# Reshaping an antibody Fv against an HMA domain-containing protein

The target is an HMA domain-containing protein from Cyanophyceae.

Target sequence: MVTMTLQLKVPKMACSACVNTIAKAVQSIDPAANVEADPKTKLVKIQTVKPESAIREAIADAGYPAA

Starting Fv, with heavy (HC) and light (LC) chains each numbered sequentially: VH: EVQLVESGGGLVQPGRSLTLSCGASGFTYNIPAMHWVRQAPGKGLEWVSGIHTVLDKIGYADSVKGRFIISRDNAKNSLYLHMRSLTAEDTALYYCAKLTLYPSPDSRGSNYWGQGTLVTVSS VL: QSVLTQPPSVSAAPGQKVAISCSGSTSNSGLEYFSWYQQFPGTAPKLLLYDDNKRPSGIPDRFSGSKSGTSATLGITGLQTGDEAVYFCSTGDVQIVRYLFGGGTKLTVL

Every structure and binding change here comes from a computer prediction for that mutant, and none is measured.

## HC Pro32 to Ile and HC Ser104 to Thr

HC Pro32 rests against target Asp61, while HC Ser104 has no consistent contact. True or false: replacing them with Ile and Thr changes binding very little.

False; predicted binding improves greatly, and this mutant becomes the parent sequence. HC Ile32 touches target Ala58 as well as Asp61, and HC Thr104 reaches target Glu57. Added contact along this helix may outweigh two hydrogen bonds lost elsewhere, though this mutant cannot separate the two replacements.

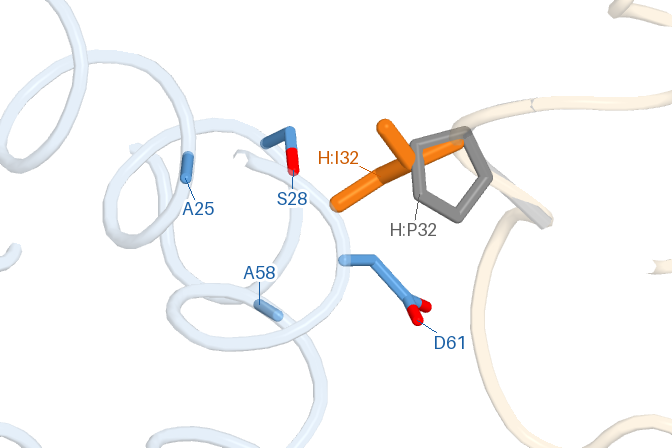
HC Pro32 to Ile near target Ala58 and Asp61, with the old side chain gray, the new one orange and target residues blue. In every panel, a dashed line is a polar contact in that particular model; a bond that most other predictions lack is treated as absent in the text.

## LC Val94 to Leu

LC Val94 sits against target Ala62 and Gly63, where a helix gives way to a loop. Is Leu here enhancing, neutral or detrimental?

Detrimental, the prediction says, so Val stays. Leu only grazes target Asp61, and neighboring LC Gln95 loses its hydrogen bond to the backbone of target Ala62. The longer side chain probably fits this turn poorly.

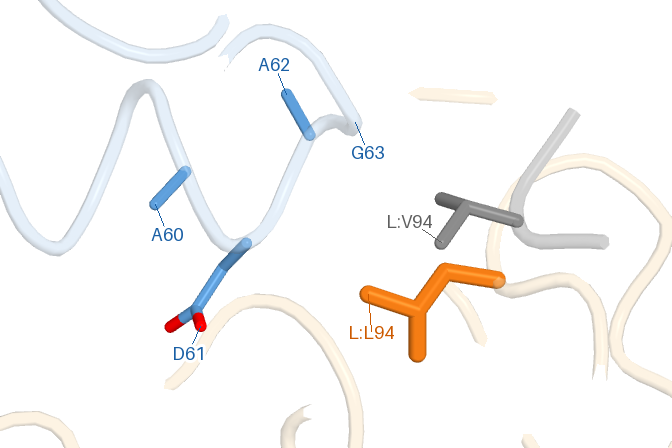
LC Val94 to Leu beside target Asp61, Ala62 and Gly63.

## HC Lys98 to Arg

HC Lys98 forms salt bridges with target Glu57 and Asp61. Would one expect Arg to bind less well than the parent sequence?

No, comparable binding is predicted, and Lys is retained. Arg makes both salt bridges, so in this setting either positive side chain seems to satisfy the acidic pair.

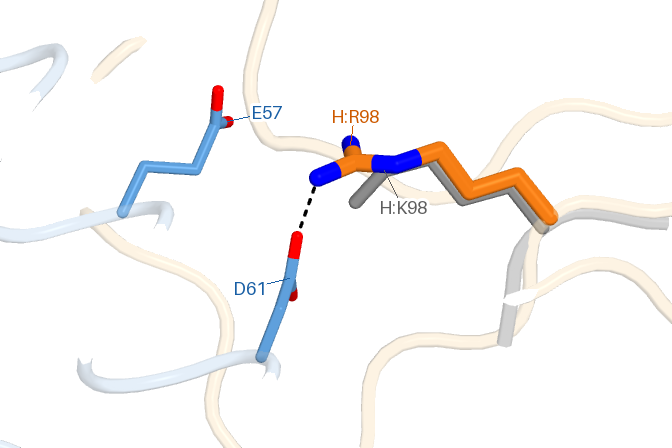
HC Lys98 to Arg with target Glu57 and Asp61.

## HC Val54 to Leu

HC Val54 lies against Lys24 and Ala25 on another target helix. True or false: Leu makes little difference.

True, as modelled, and the parent sequence stands. Leu covers the same two residues while contacts elsewhere reshuffle. There appears to be room for an extra carbon, but no reward for it.

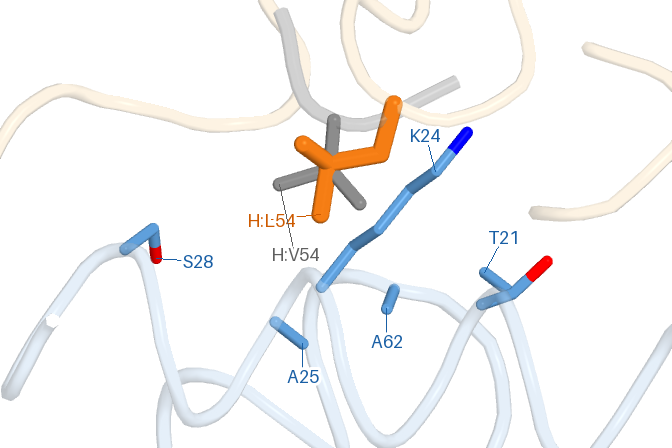
HC Val54 to Leu near target Lys24 and Ala25.

## HC Asn30 to Ile

HC Asn30 only brushes target Ser28 and Ile29. Does Ile help, hurt or do nothing?

It helps predicted binding and joins the parent sequence. Ile settles against target Ser28, suggesting that a branched hydrocarbon covers this helix end better than a polar amide.

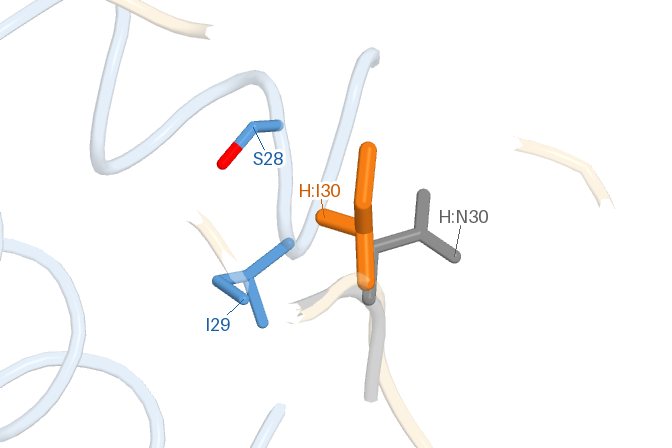
HC Asn30 to Ile beside target Ser28 and Ile29.

## HC His52 to Asn and HC Ser107 to Gly

HC His52 hydrogen-bonds to the backbone of target Asp61, and HC Ser107 has no lasting contact. Should Asn and Gly in their places weaken binding?

No, stronger binding is predicted, and both are carried forward. HC Asn52 keeps the hydrogen bond, HC Gly107 stays off the target, and HC Ser110 now meets target Glu57. A smaller bonding partner or a more flexible CDR-H3 could be responsible, but the contacts do not settle which.

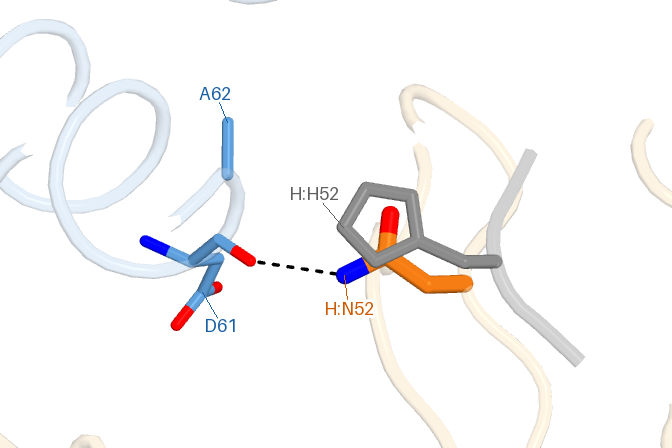
HC His52 to Asn near target Asp61 and Ala62.

## HC Tyr102 to Leu and LC Gln95 to Ala

HC Tyr102 leans on target Pro65. LC Gln95 touches target Tyr64 and hydrogen-bonds to the backbone of target Ala62. True or false: swapping in Leu and Ala leaves binding much as it is.

False; computed binding deteriorates, and neither is kept. HC Leu102 still reaches target Pro65, but LC Ala95 loses both contacts. The missing amide is a plausible cause, although the pair changes together.

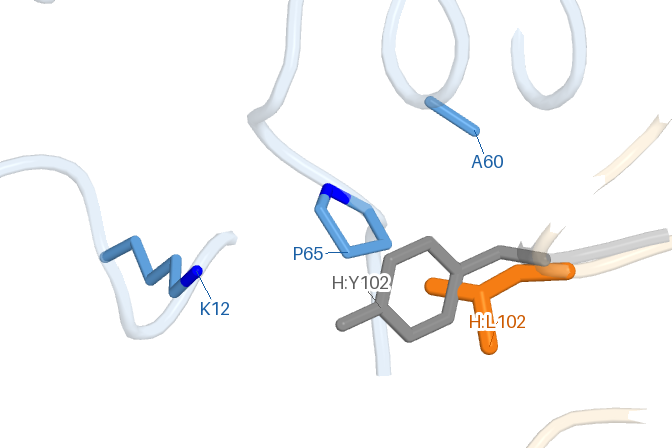
HC Tyr102 to Leu with target Lys12, Ala60 and Pro65.

## HC Tyr29 to Val and HC Val54 to Gly

HC Tyr29 spans target Ile29, Lys50 and Ala54. HC Val54 covers target Lys24 and Ala25, and makes a backbone hydrogen bond with the former. How would you classify shrinking them to Val and Gly: enhancing, neutral or detrimental?

Strongly detrimental in the prediction, so the parent sequence is unchanged. The complex cannot be modelled reliably, leaving no new contacts to read. Stripping nonpolar surface from two anchors at once is a likely explanation.

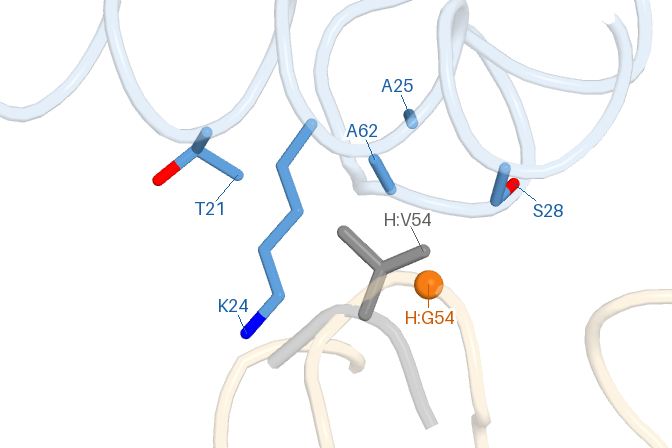
HC Val54 to Gly near target Lys24 and Ala25.

## HC Lys98 to Arg in the updated parent sequence

HC Lys98 still pairs with target Glu57 and Asp61, but the binder now carries HC Ile30, HC Asn52 and HC Gly107. Would one expect Arg to bind less well here?

Yes, weaker binding is predicted, and Lys stays. Both salt bridges survive and Arg adds packing against target Glu57, while HC Tyr29 loses target Lys50. The contacts explain little, but a replacement that is neutral in one background can evidently be costly in another.

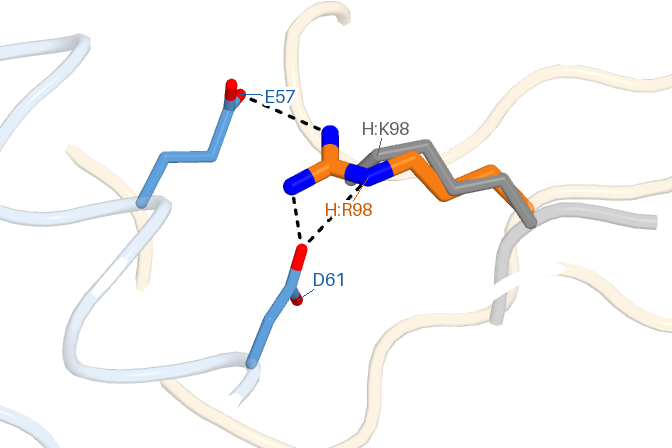
HC Lys98 to Arg beside target Glu57 and Asp61.

## HC Thr100 to Asn

HC Thr100 hydrogen-bonds to target Asp61. True or false: Asn hardly changes binding.

True; the prediction is about level, and Thr remains. Asn merely skims target Asp61, while HC Tyr102 gains a hydrogen bond to target Lys12 and contact with target Gly63. These gains may offset the lost bond.

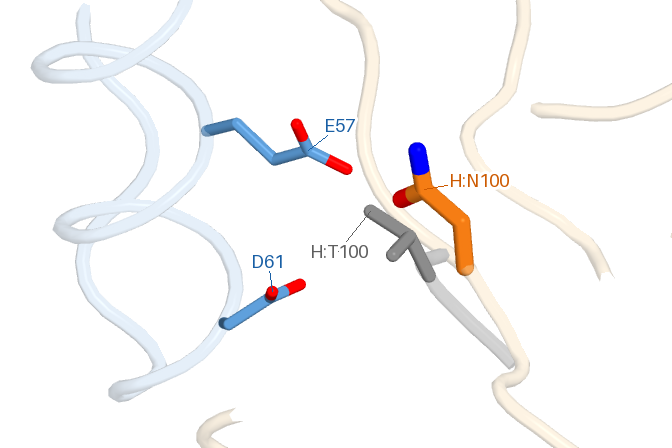
HC Thr100 to Asn near target Glu57 and Asp61.

## HC Tyr102 to His

The ring of HC Tyr102 rests on target Pro65. Is the smaller His ring enhancing, neutral or detrimental?

Neutral, by prediction, so Tyr is kept. His also rests on the proline, which suggests this contact does not need tyrosine. Elsewhere, new packing may balance losses that include the salt bridge from HC Lys98 to target Asp61.

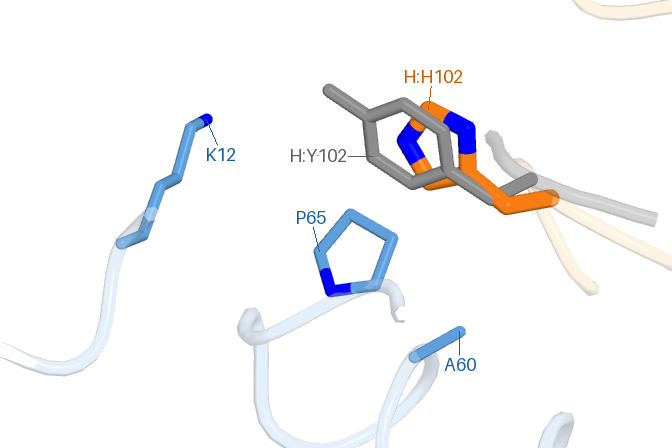
HC Tyr102 to His with target Lys12, Ala60 and Pro65.

## HC Ile32 to Thr and LC Tyr33 to Arg

HC Ile32 contacts target Ala58 and Asp61, and LC Tyr33 lightly touches target Lys12. Would Thr and Arg be expected to bind less well than the parent sequence?

Yes, far weaker binding is predicted, and both are dropped. HC Thr32 keeps its contacts and adds a hydrogen bond to target Asp61, while LC Arg33 finds no stable partner. The binder shifts, pulling HC Tyr29 and HC Ile30 off target Ile29, Lys50 and Ser28. Either lost nonpolar bulk or a positive charge near target Lys12 could be to blame.

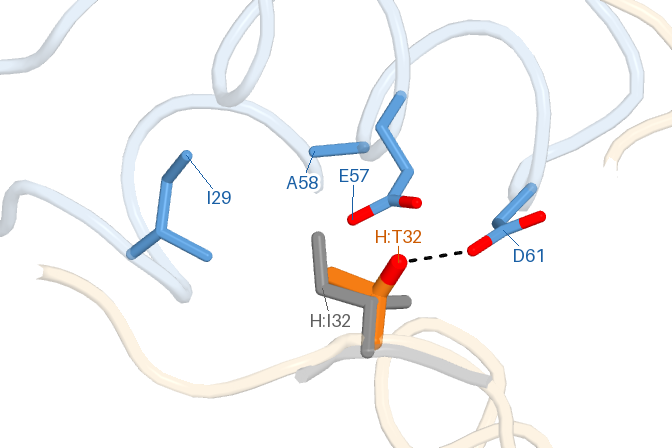
HC Ile32 to Thr near target Ala58 and Asp61, with the old binder laid onto the new pose.

## HC Tyr102 to Trp

HC Tyr102 has target Pro65 as its steady partner. True or false: the larger Trp ring has little effect.

True, according to the model, and the parent sequence holds. Trp spreads over target Ala60, Gly63 and Pro65, while HC Ser110 loses its packing on target Glu57. This site seems to accept rings of different sizes without favoring the largest.

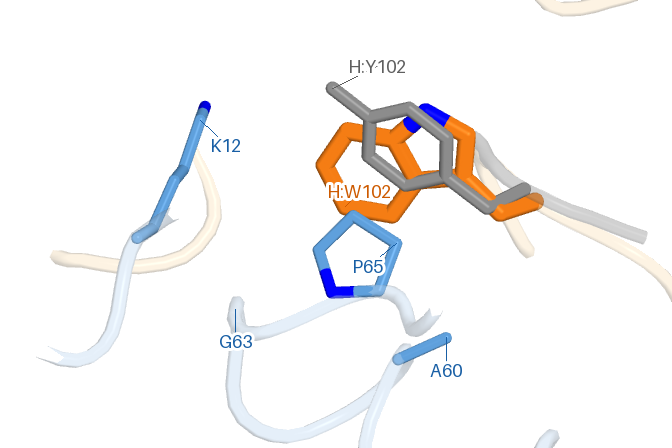
HC Tyr102 to Trp beside target Ala60, Gly63 and Pro65.

## HC Val54 to Tyr and HC Ser110 to Tyr

HC Val54 sits on target Lys24 and Ala25, with a backbone hydrogen bond to the lysine, and HC Ser110 touches target Glu57. Do two tyrosines help, hurt or make no difference?

They hurt predicted binding badly and are discarded. No trustworthy binding arrangement emerges. A bulky ring may crowd the target's helices at either position, or at both.

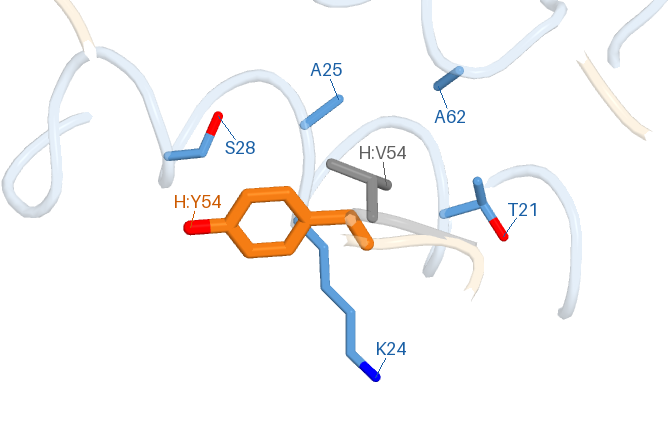
HC Val54 to Tyr near target Thr21, Lys24 and Ala25.

## HC Ile32 to Pro

HC Ile32 lies against target Ala58 and Asp61. Should restoring the original Pro weaken binding?

Yes, predicted binding falls sharply, so Ile stays. Pro touches the same two residues, but HC Tyr29, HC Ile30 and HC Val54 each lose a contact. Proline's constrained backbone may reshape CDR-H1, or its smaller surface may seat the binder less well. Made alone, this reversal shows that Ile matters in its own right.

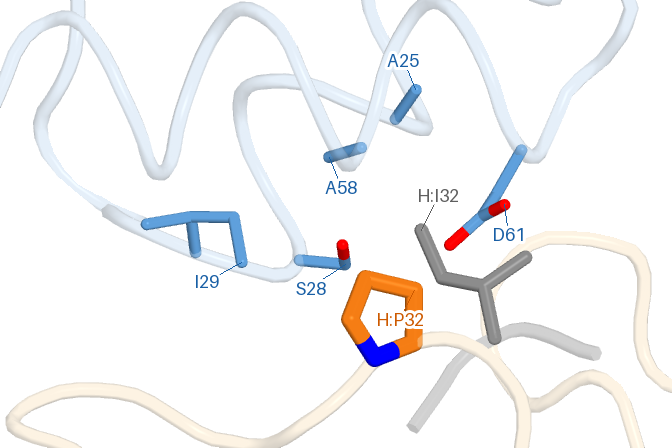
HC Ile32 to Pro with target Ser28, Ala58 and Asp61.

## HC Thr100 to Asp

The hydroxyl-bearing HC Thr100 hydrogen-bonds to target Asp61. True or false: Asp changes binding very little.

False; predicted binding is far worse, with no dependable model of the complex, and Thr is retained. Since similarly sized Asn is tolerated, the likely cause is repulsion between the new negative charge and target Glu57 and Asp61.

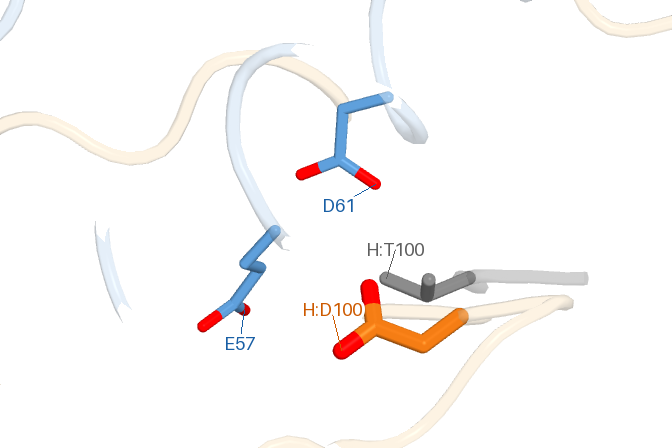
HC Thr100 to Asp beside target Glu57 and Asp61.

## HC Thr53 to Val

HC Thr53 makes only glancing contact with target Lys24. Is exchanging its hydroxyl for a methyl, giving Val, enhancing, neutral or detrimental?

Enhancing, in the prediction, and Val enters the parent sequence. Its contact is just as faint, so the interface does not explain the gain. Val might instead steady CDR-H2.

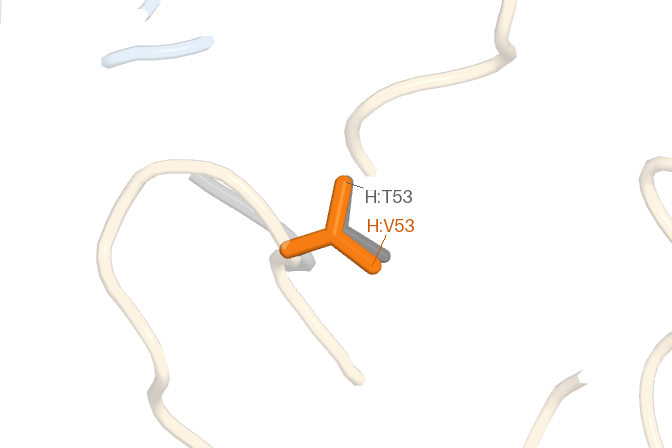
HC Thr53 to Val, with no target residue close enough to be drawn.

## What this target wants from a binder

The best design is the HC Thr53 to Val mutant, which also carries HC Ile30, HC Ile32, HC Asn52, HC Thr104 and HC Gly107. Its interface is modelled confidently, and it is predicted to bind far better than the starting Fv.

Final sequence: VH: EVQLVESGGGLVQPGRSLTLSCGASGFTYIIIAMHWVRQAPGKGLEWVSGINVVLDKIGYADSVKGRFIISRDNAKNSLYLHMRSLTAEDTALYYCAKLTLYPTPDGRGSNYWGQGTLVTVSS VL: QSVLTQPPSVSAAPGQKVAISCSGSTSNSGLEYFSWYQQFPGTAPKLLLYDDNKRPSGIPDRFSGSKSGTSATLGITGLQTGDEAVYFCSTGDVQIVRYLFGGGTKLTVL

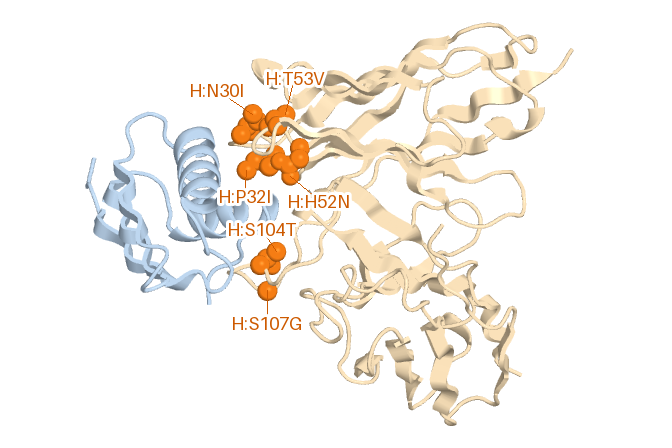
The whole final complex, with the target pale blue, the binder pale orange and side chains that differ from the start as orange spheres.

The predictions favor nonpolar cover on the target's helices: HC Ile32 on target Ala58 and Asp61, HC Ile30 on target Ser28, and Val or Leu at HC 54 on target Lys24 and Ala25. HC Tyr29 extends this patch, and Val is preferred to Thr at HC 53.

At the target's acidic Glu57 and Asp61, they favor Lys at HC 98 and an uncharged polar residue at HC 100. HC Asp56 pairs with target Lys24, while HC Asn52 and LC Gln95 hydrogen-bond to the target backbone at Asp61 and Ala62. The adjoining turn suits compact LC Val94, and target Pro65 accepts Tyr, His or Trp at HC 102.

The predictions argue most clearly against Pro at HC 32 and negative charge at HC 100, and also against Leu at LC 94 and, in the later background, Arg at HC 98. Shrinking or greatly enlarging HC 54, making HC 32 polar and trimming HC Tyr29 or LC Gln95 all look risky, though each is tested only alongside another replacement.